Interviewer: The target is a chemotaxis phosphatase CheX-like domain-containing protein from Chloroflexota: MNVKFLNPFLEATAEVVKTETGYDLKRGDLKLEEKPYSTGEVTTIIAMVGGVEGNVFISMSRDTALQLATRMMREKFDEFDGLAQSGIAELGNVITGRASVKLSATGYEATISPPTMLMGAGAVISTLDFHRLVVPFYAECGEIVIHLALREGRSSAVNAAQIPVPRRPSL

The starting design is a 74-residue minibinder: MKYKIYVPPDENKVDVTLDKDSKLTIRRDGIEIEFVFEETDDDDVVEFEYITFLKDKKTGEWQKAPTLRIRVKR

Predicted structure:
């Protein structure tokens, strides 16, 4: 894991959260983690391929997610319903998209996936042979934790044997 | 506590297939997400690999993002 990908994500997280919610973030201490991690209540997962490859995780409590959604959409959320879920997923998408633009400016082009959201505390995620850079951010609404399991990607595309071909069920 | 995996809606069609190898595939234009479920010794535990494939916008070639392994307790 190379720390050169870190600053784009630190900047993007603070910038996007401020723009979308008005919350100021205070960055906590960076940690490098190797073992699987146990999720908080809301985890957004975004994959990256290209000049940077890996996965980005954005983790927070349900209460923090509700407060963020309330600010973003200027609508009170008492339940983490589909609209609130969509808002938090989009927040993760905008953070990662902003970071990707900053990475491109440093010579690392990447494609990002749409966000996937895992809801429920205590899921265990392993990034296998990837180390994770873990950055907690603190805001009035609570903690937002960014996990970066990223490395410099290869220029070669995965050959066709490594990409499953969609097929109809047989038999 | 139950777990949910949310993939944001796409009005342009999300193809979902279940393969005979306990594989759930979510496919959209330029994106494929696979959930490959593994048998566990504990009926309360679900374990799967989470694999994302993305089409490179410059080359048109598919690329595989690094695999995640996810374990949840129902």
């Amino acid at each position: 894991m190379n720390v050169k990908f870190l600053n784009p994500f630190l900047e993007a997280t603070a910038e996007v959260v401020k723009t979308e919610t008005g919350y100021d973030l205070k960055r906590g201490d960076l940690k490098l983690e190797e073992k699987p991690y146990s999720t908080g209540e809301v985890t957004t997962i975004i994959a990256m391929v290209g000049g940077v490859e890996g996965n980005v995780f954005i983790s927070m409590s349900r209460d923090t997610a509700l407060q963020l959604a309330t600010r973003m959409m200027r609508e009170k959320f008492d339940e983490f319903d589909g609209l609130a879920q969509s808002g938090i997923a989009e927040l993760g998408n905008v953070i990662t998209g902003r970071a990707s633009v900053k990475l491109s400016a440093t010579g690392y082009e990447a494609t990002i996936s749409p966000p996937t959201m895992l809801m429920g505390a205590g899921a265990v995620i392993s990034t296998l042979d990837f180390h994770r850079l873990v950055v907690p951010f603190y805001a009035e609404c609570g903690e937002i934790v960014i996990h970066l399991a990223l490395r410099e990607g290869r220029s070669s595309a995965v050959n066709a044997a490594q990409i499953p071909v969609p097929r109809r069920p047989s038999l | 506590m139950k777990y949910k995996i949310y993939v944001p809606p796409d009005e342009n069609k999300v193809d979902v297939t279940l393969d005979k190898d306990s594989k759930l595939t979510i496919r959209r234009d330029g994106i494929e997400i696979e959930f490959v479920f593994e048998e566990t010794d504990d009926d309360d535990v679900v374990e799967f690999e989470y694999i994302t494939f993305l089409k490179d916008k410059k080359t048109g070639e598919w690329q595989k993002a690094p695999t995640l392994r996810i374990r949840v307790k129902r």

Where do they meet?

Designer: Mostly along the target's strands. The binder's first strand pairs with target Met117 and Met119 through backbone hydrogen bonds, and its sixth with target Val124 and Ser126. All structures and outcomes here are computed, with no measurements behind them.

Interviewer: Each binder mutant is built on the incumbent, the best design so far. True or false: histidine in place of Lys55, with isoleucine in place of Val72, would outperform the start.

Designer: False, they are predicted to tie. On the sixth strand, isoleucine rests against target Ala123 as valine does. On the fourth, histidine gives up only a glancing contact with target Thr111. Ties leave the incumbent in place.

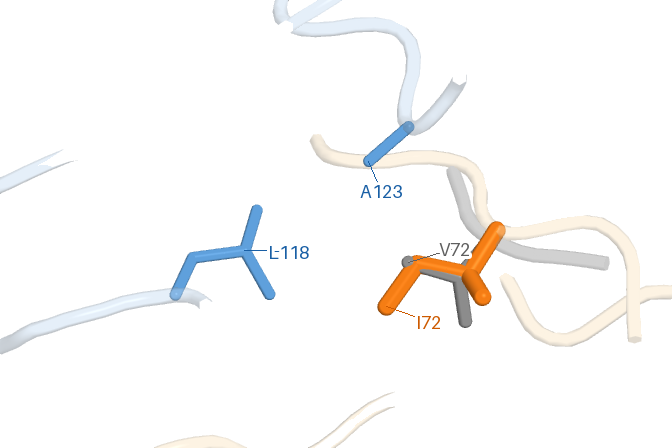
Isoleucine in place of binder Val72, near target Leu118 and Ala123, with the old side chain gray, the new orange and target residues blue. These views use one predicted model apiece and draw its polar contacts as dashes; the text counts only contacts that most of the models share.

Interviewer: Would you expect tyrosine in place of Glu61 to destabilise the complex?

Designer: No, predicted stability stays about the same. This fifth-strand glutamate has no steady partner, and tyrosine only grazes target Val158. Binder Gln63 loses its hydrogen bond to the backbone of target Gly50 without evident cost.

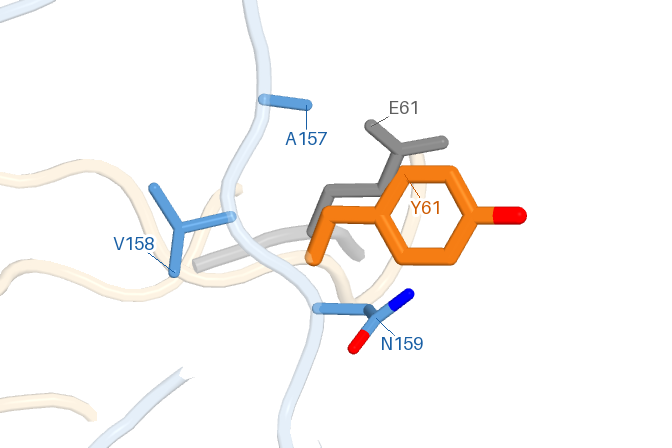
Tyrosine in place of binder Glu61, with target Ala157, Val158 and Asn159.

Interviewer: Summarise the consequence of glutamate in place of Tyr3 and isoleucine in place of Arg69.

Designer: Reduced predicted binding, so neither is kept. The loop tyrosine lies against target Gly120, Ala121 and Ala123 and hydrogen-bonds to the Ala121 backbone, whereas glutamate finds no lasting contact. The pose shifts, and binder Lys4 loses its backbone bond to target Met119. Isoleucine preserves arginine's sixth-strand contacts, so I suspect the charged glutamate suits that uncharged patch poorly, though the changes aren't separated.

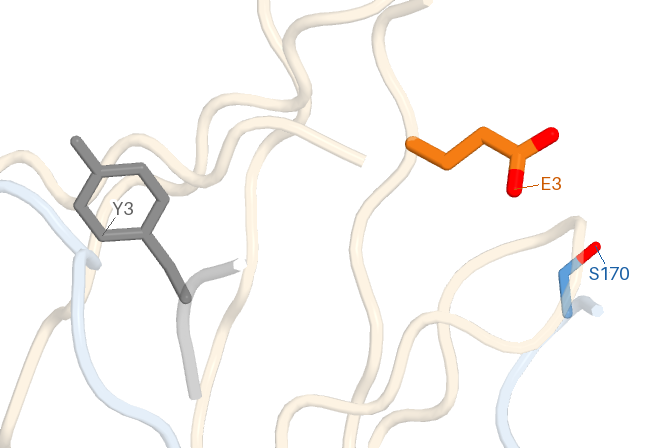
Glutamate in place of binder Tyr3, with the old binder laid onto the new pose and target Ser170 drawn.

Interviewer: With tyrosine in place of Phe53 and asparagine in place of Gln63, does the mutant retain less affinity?

Designer: No, it is predicted to retain about the same. The fourth-strand ring trades target Pro164 for Pro166. On the fifth strand, the shorter asparagine still touches target Val49 but loses the bond to Gly50, which again looks dispensable.

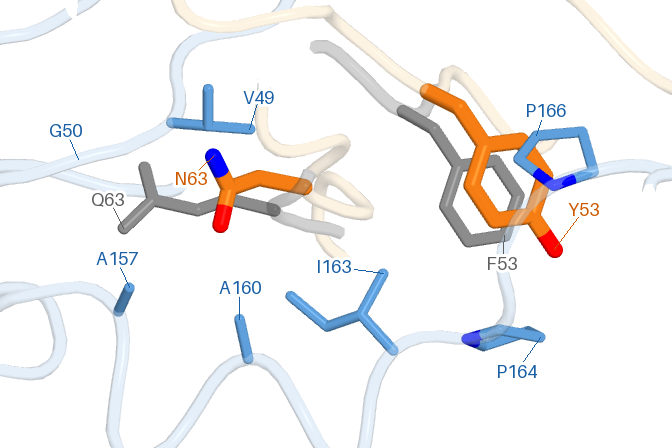
Asparagine in place of binder Gln63 and tyrosine in place of Phe53, with target Val49, Gly50, Pro164 and Pro166.

Interviewer: True or false: lysine in place of Arg27, with arginine in place of Leu68, would outperform the incumbent.

Designer: False, it is predicted to underperform and is dropped. The sixth-strand leucine nestles against target Asn55, Phe57 and Thr127. Arginine adds a hydrogen bond to Asn55 but loses Thr127, and burying its charge beside Phe57 may be costly. The second-strand lysine, replacing an unengaged residue, also comes near the like charge of target Arg168. Either change could be responsible.

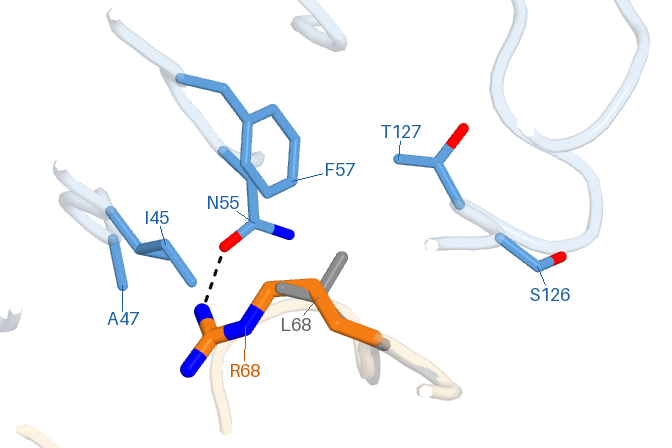
Arginine in place of binder Leu68, with target Ile45, Asn55, Phe57 and Thr127.

Interviewer: Would you expect methionine in place of Pro8 to destabilise the complex?

Designer: No, the complex is predicted to be stabilised, and this mutant becomes the incumbent. The loop proline touches only target Pro115. Methionine keeps that contact, reaches Ser86 and Ala89 on a target helix, and forms a backbone hydrogen bond with Pro115. Proline has no amide hydrogen to donate, so the gain plausibly comes from both the new backbone donor and the longer side chain.

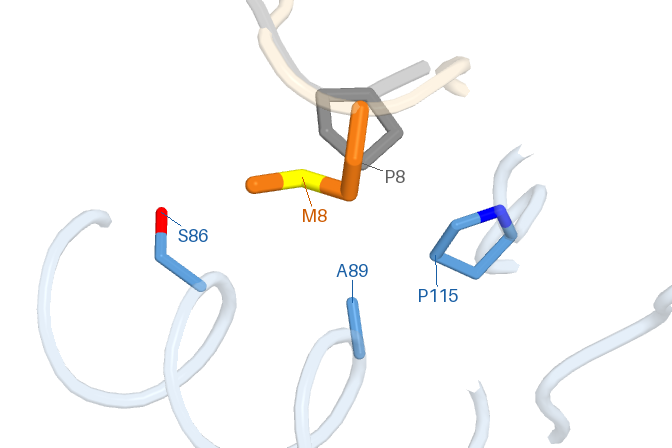
Methionine in place of binder Pro8, with target Ser86, Ala89 and Pro115.

Interviewer: Summarise the effect of phenylalanine in place of both Tyr6 and Met8.

Designer: Essentially unaltered predicted binding, so the incumbent stays. Both backbone bonds survive. Side-chain contact with target Met117 passes from binder position 6, on the first strand, to position 8, which may be an even trade.

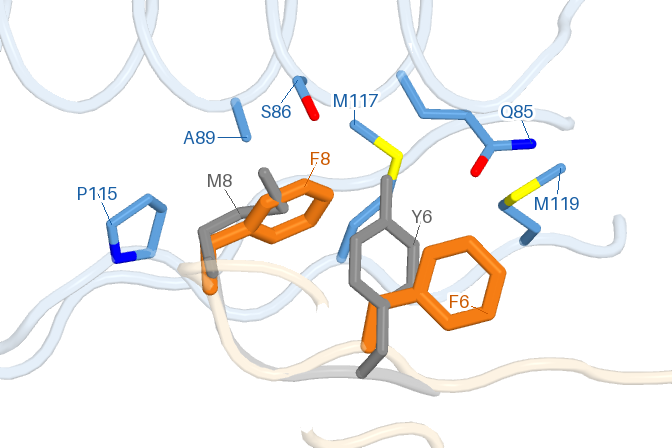
Phenylalanine in place of binder Met8 and Tyr6, with target Gln85, Ser86, Ala89, Pro115, Met117 and Met119.

Interviewer: Is less affinity retained with phenylalanine in place of Leu54 and tyrosine in place of Trp62?

Designer: No, modelled affinity is about the same. The fourth-strand leucine already covers target Val49, Thr111, Ile112 and Ser113. Phenylalanine adds Ala47 and Met48, yet the wider contact brings no evident benefit. Neither ring at binder position 62, on the fifth strand, engages steadily here.

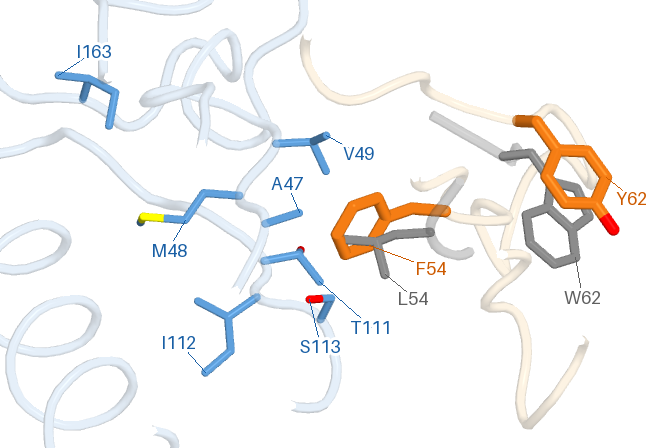
Phenylalanine in place of binder Leu54 and tyrosine in place of Trp62, with target Ala47 to Val49, Thr111 to Ser113 and Ile163.

Interviewer: True or false: phenylalanine in place of Tyr6, with leucine in place of Pro66, would bind better than the incumbent.

Designer: False, it is expected to bind worse and is set aside. Phenylalanine keeps tyrosine's contacts. The loop proline sits against target Glu53, Gly54 and Phe130, its backbone hydrogen-bonded to Asn55. Leucine adds target Val49 but loses that bond, and the pose shifts. Proline's rigidity may hold the loop in position, although no mutant tests that alone.

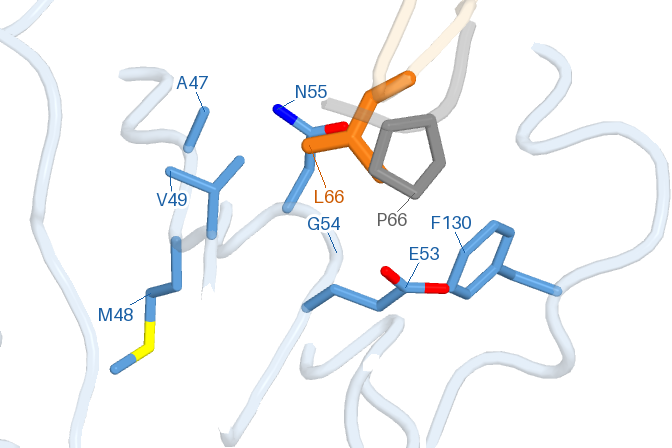
Leucine in place of binder Pro66, with target Val49, Glu53, Gly54, Asn55 and Phe130.

Interviewer: Would asparagine in place of Lys64 and threonine in place of Arg69 destabilise the complex?

Designer: No, computed stability hardly moves. The fifth-strand lysine brushes target Val49, while asparagine's backbone bonds to target Arg154. Threonine keeps the pairing with target Ser126, as isoleucine does, presumably because that bond uses only backbone atoms.

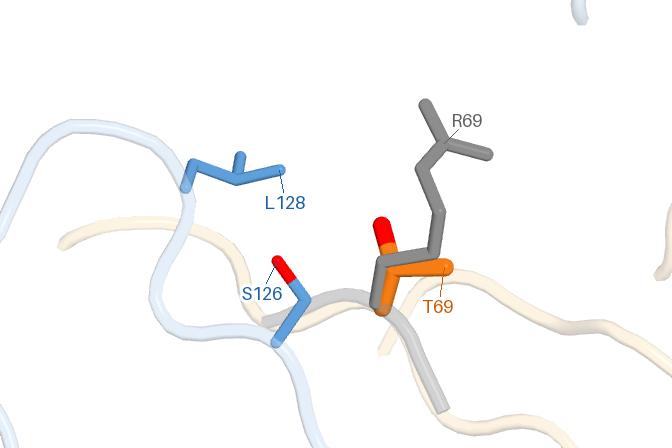
Threonine in place of binder Arg69, with target Ser126 and Leu128.

Interviewer: Summarise the consequence of phenylalanine in place of Met8 and arginine in place of Lys13.

Designer: Enhanced predicted binding, and both loop changes carry forward. The contacts don't explain it. Arginine hydrogen-bonds to target Gln85 just as lysine does, and in this model phenylalanine touches only target Pro114, without methionine's helix contacts or backbone bond. Neither change can take the credit alone.

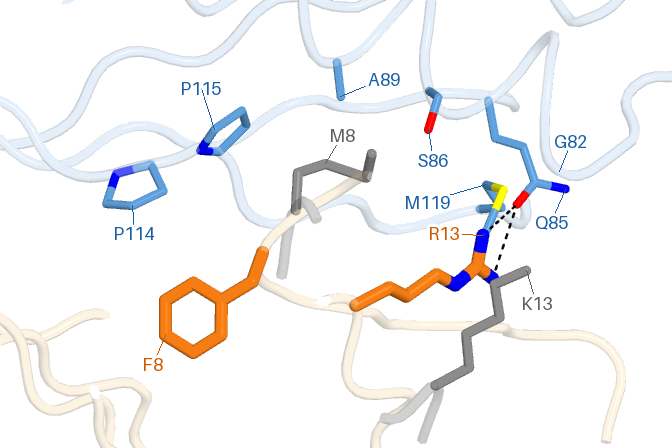
Phenylalanine in place of binder Met8 and arginine in place of Lys13, with target Gln85, Ser86, Ala89, Pro114 and Pro115.

Interviewer: Does the mutant with glutamine in place of Tyr3 and isoleucine in place of Leu68 retain less affinity?

Designer: No, it is predicted to hold more and becomes the incumbent. Glutamine keeps the hydrogen bond to the backbone of target Ala121, loses one to Ala123, and reaches Leu118 and Met119. Isoleucine stays against target Asn55, Phe57 and Thr127 while exchanging Ile125 for Ile45. Binder Met1 also settles onto target Gly120 and Ala121. A neutral amide may suit the target loop, or a differently branched side chain the sheet, or both.

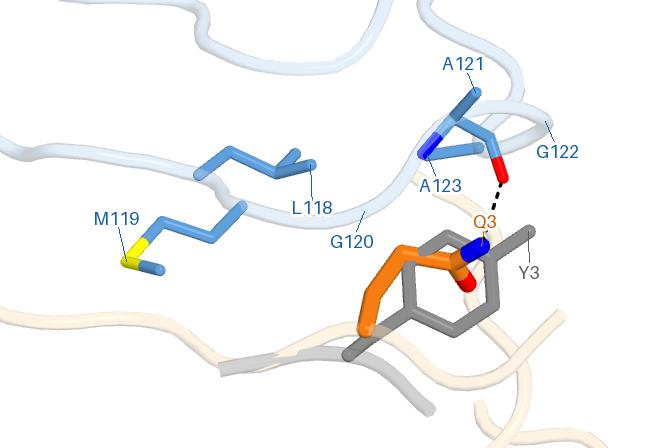
Glutamine in place of binder Tyr3, with target Leu118 through Ala123.

Interviewer: True or false: methionine in place of both Tyr6 and Glu32 would outperform the incumbent.

Designer: False, the prediction is a tie. At binder position 6, methionine reproduces tyrosine's contacts with target Gln85 and Met119 and its backbone bond to Met117, suggesting the ring is optional. Binder position 32, on the third strand, swaps target Pro169 for Pro164.

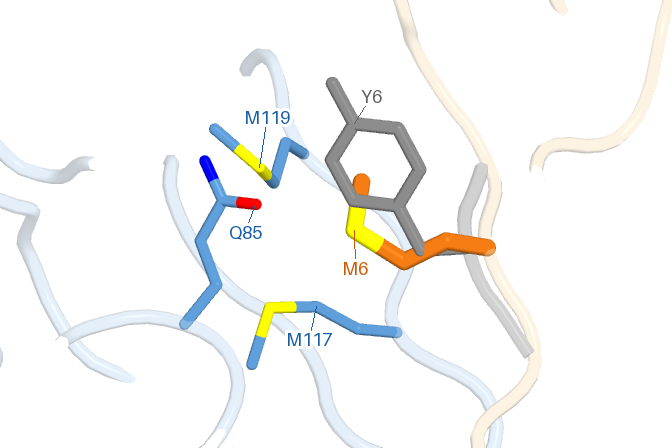
Methionine in place of binder Tyr6, with target Gln85, Met117 and Met119.

Interviewer: Would you expect leucine in place of Ile31 and arginine in place of Lys58 to destabilise the complex?

Designer: No, stability is expected to stay about the same. Either third-strand side chain meets target Pro114. In the loop, arginine touches target Glu109 without lysine's salt bridge, so that bridge may contribute little.

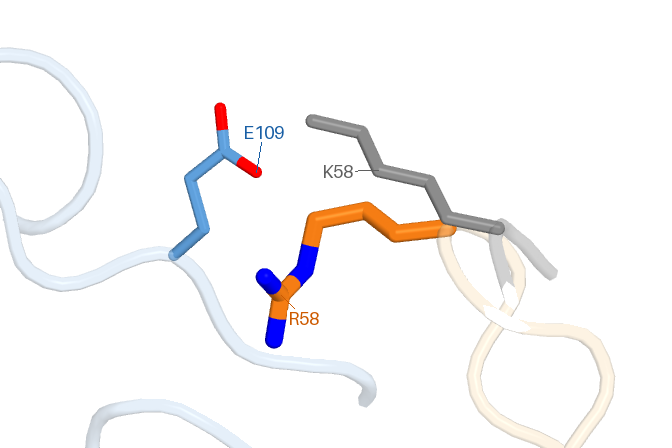
Arginine in place of binder Lys58, with target Glu109.

Interviewer: Summarise the effect of glutamate in place of Val45.

Designer: Essentially unaltered predicted binding. Neither side chain at this fourth-strand position has a steady target partner, which probably explains why the charge is tolerated.

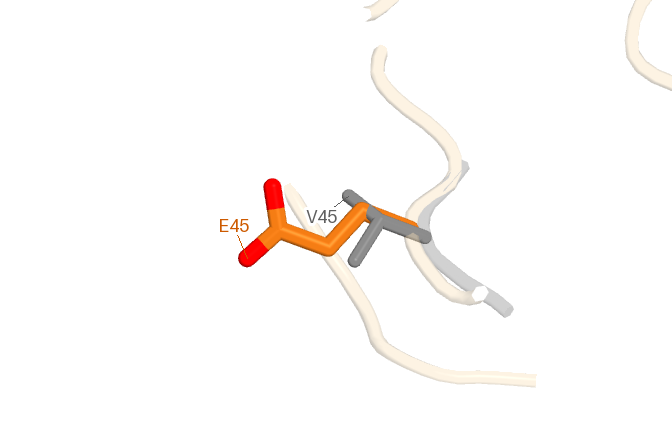
Glutamate in place of binder Val45, with no target residue close enough to draw.

Interviewer: With tyrosine in place of Gln3 and lysine in place of Arg13, does the mutant retain less affinity?

Designer: Yes, it is predicted to retain less, so the incumbent stands. Tyrosine keeps the bond to target Ala121 but loses Leu118 and Met119, and binder Met1 leaves the target loop. Lysine lacks arginine's bond to target Gln85 here, though it makes that bond in an earlier design. Either reversal could matter.

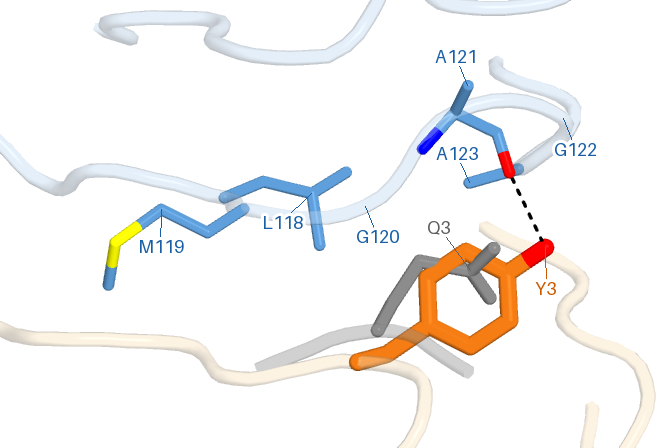
Tyrosine in place of binder Gln3, with target Leu118 through Ala123.

Interviewer: Which design is best overall?

Designer: The one with glutamine in place of Tyr3, phenylalanine in place of Pro8, arginine in place of Lys13 and isoleucine in place of Leu68: MKQKIYVFPDENRVDVTLDKDSKLTIRRDGIEIEFVFEETDDDDVVEFEYITFLKDKKTGEWQKAPTIRIRVKR

It is predicted to bind far better than the start, with a confidently modelled interface. In this model, binder Phe8 does reach target Gln85, Ser86 and Ala89 and bonds to the Pro115 backbone, so its placement varies between predictions.

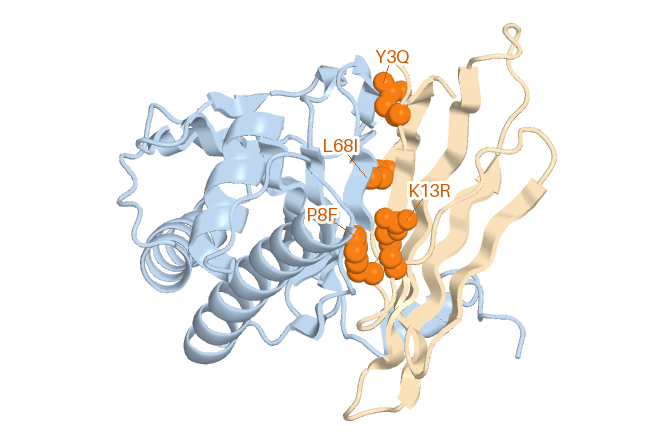
The whole final complex, target pale blue and binder pale orange, with side chains that differ from the start as orange spheres.

Interviewer: What does this target want from a binder?

Designer: The predictions favor backbone pairing with target Met117, Met119, Val124 and Ser126, extended to Pro115. The clearest lesson is binder position 8, where they favor a backbone donor with a sizeable hydrophobic side chain able to reach the target helix.

On evidence from paired changes, they also favor neutral, polar Gln3 on the binder against the target loop, Arg13 facing target Gln85, hydrophobic Ile68 beside target Phe57, and rigid Pro66 by target Asn55. Binder positions 6 and 54 accept more than one bulky, largely nonpolar side chain, and extra contacts don't guarantee a gain. The things to avoid on the binder are proline at 8 and, less certainly, glutamate at 3, leucine at 66 and arginine at 68.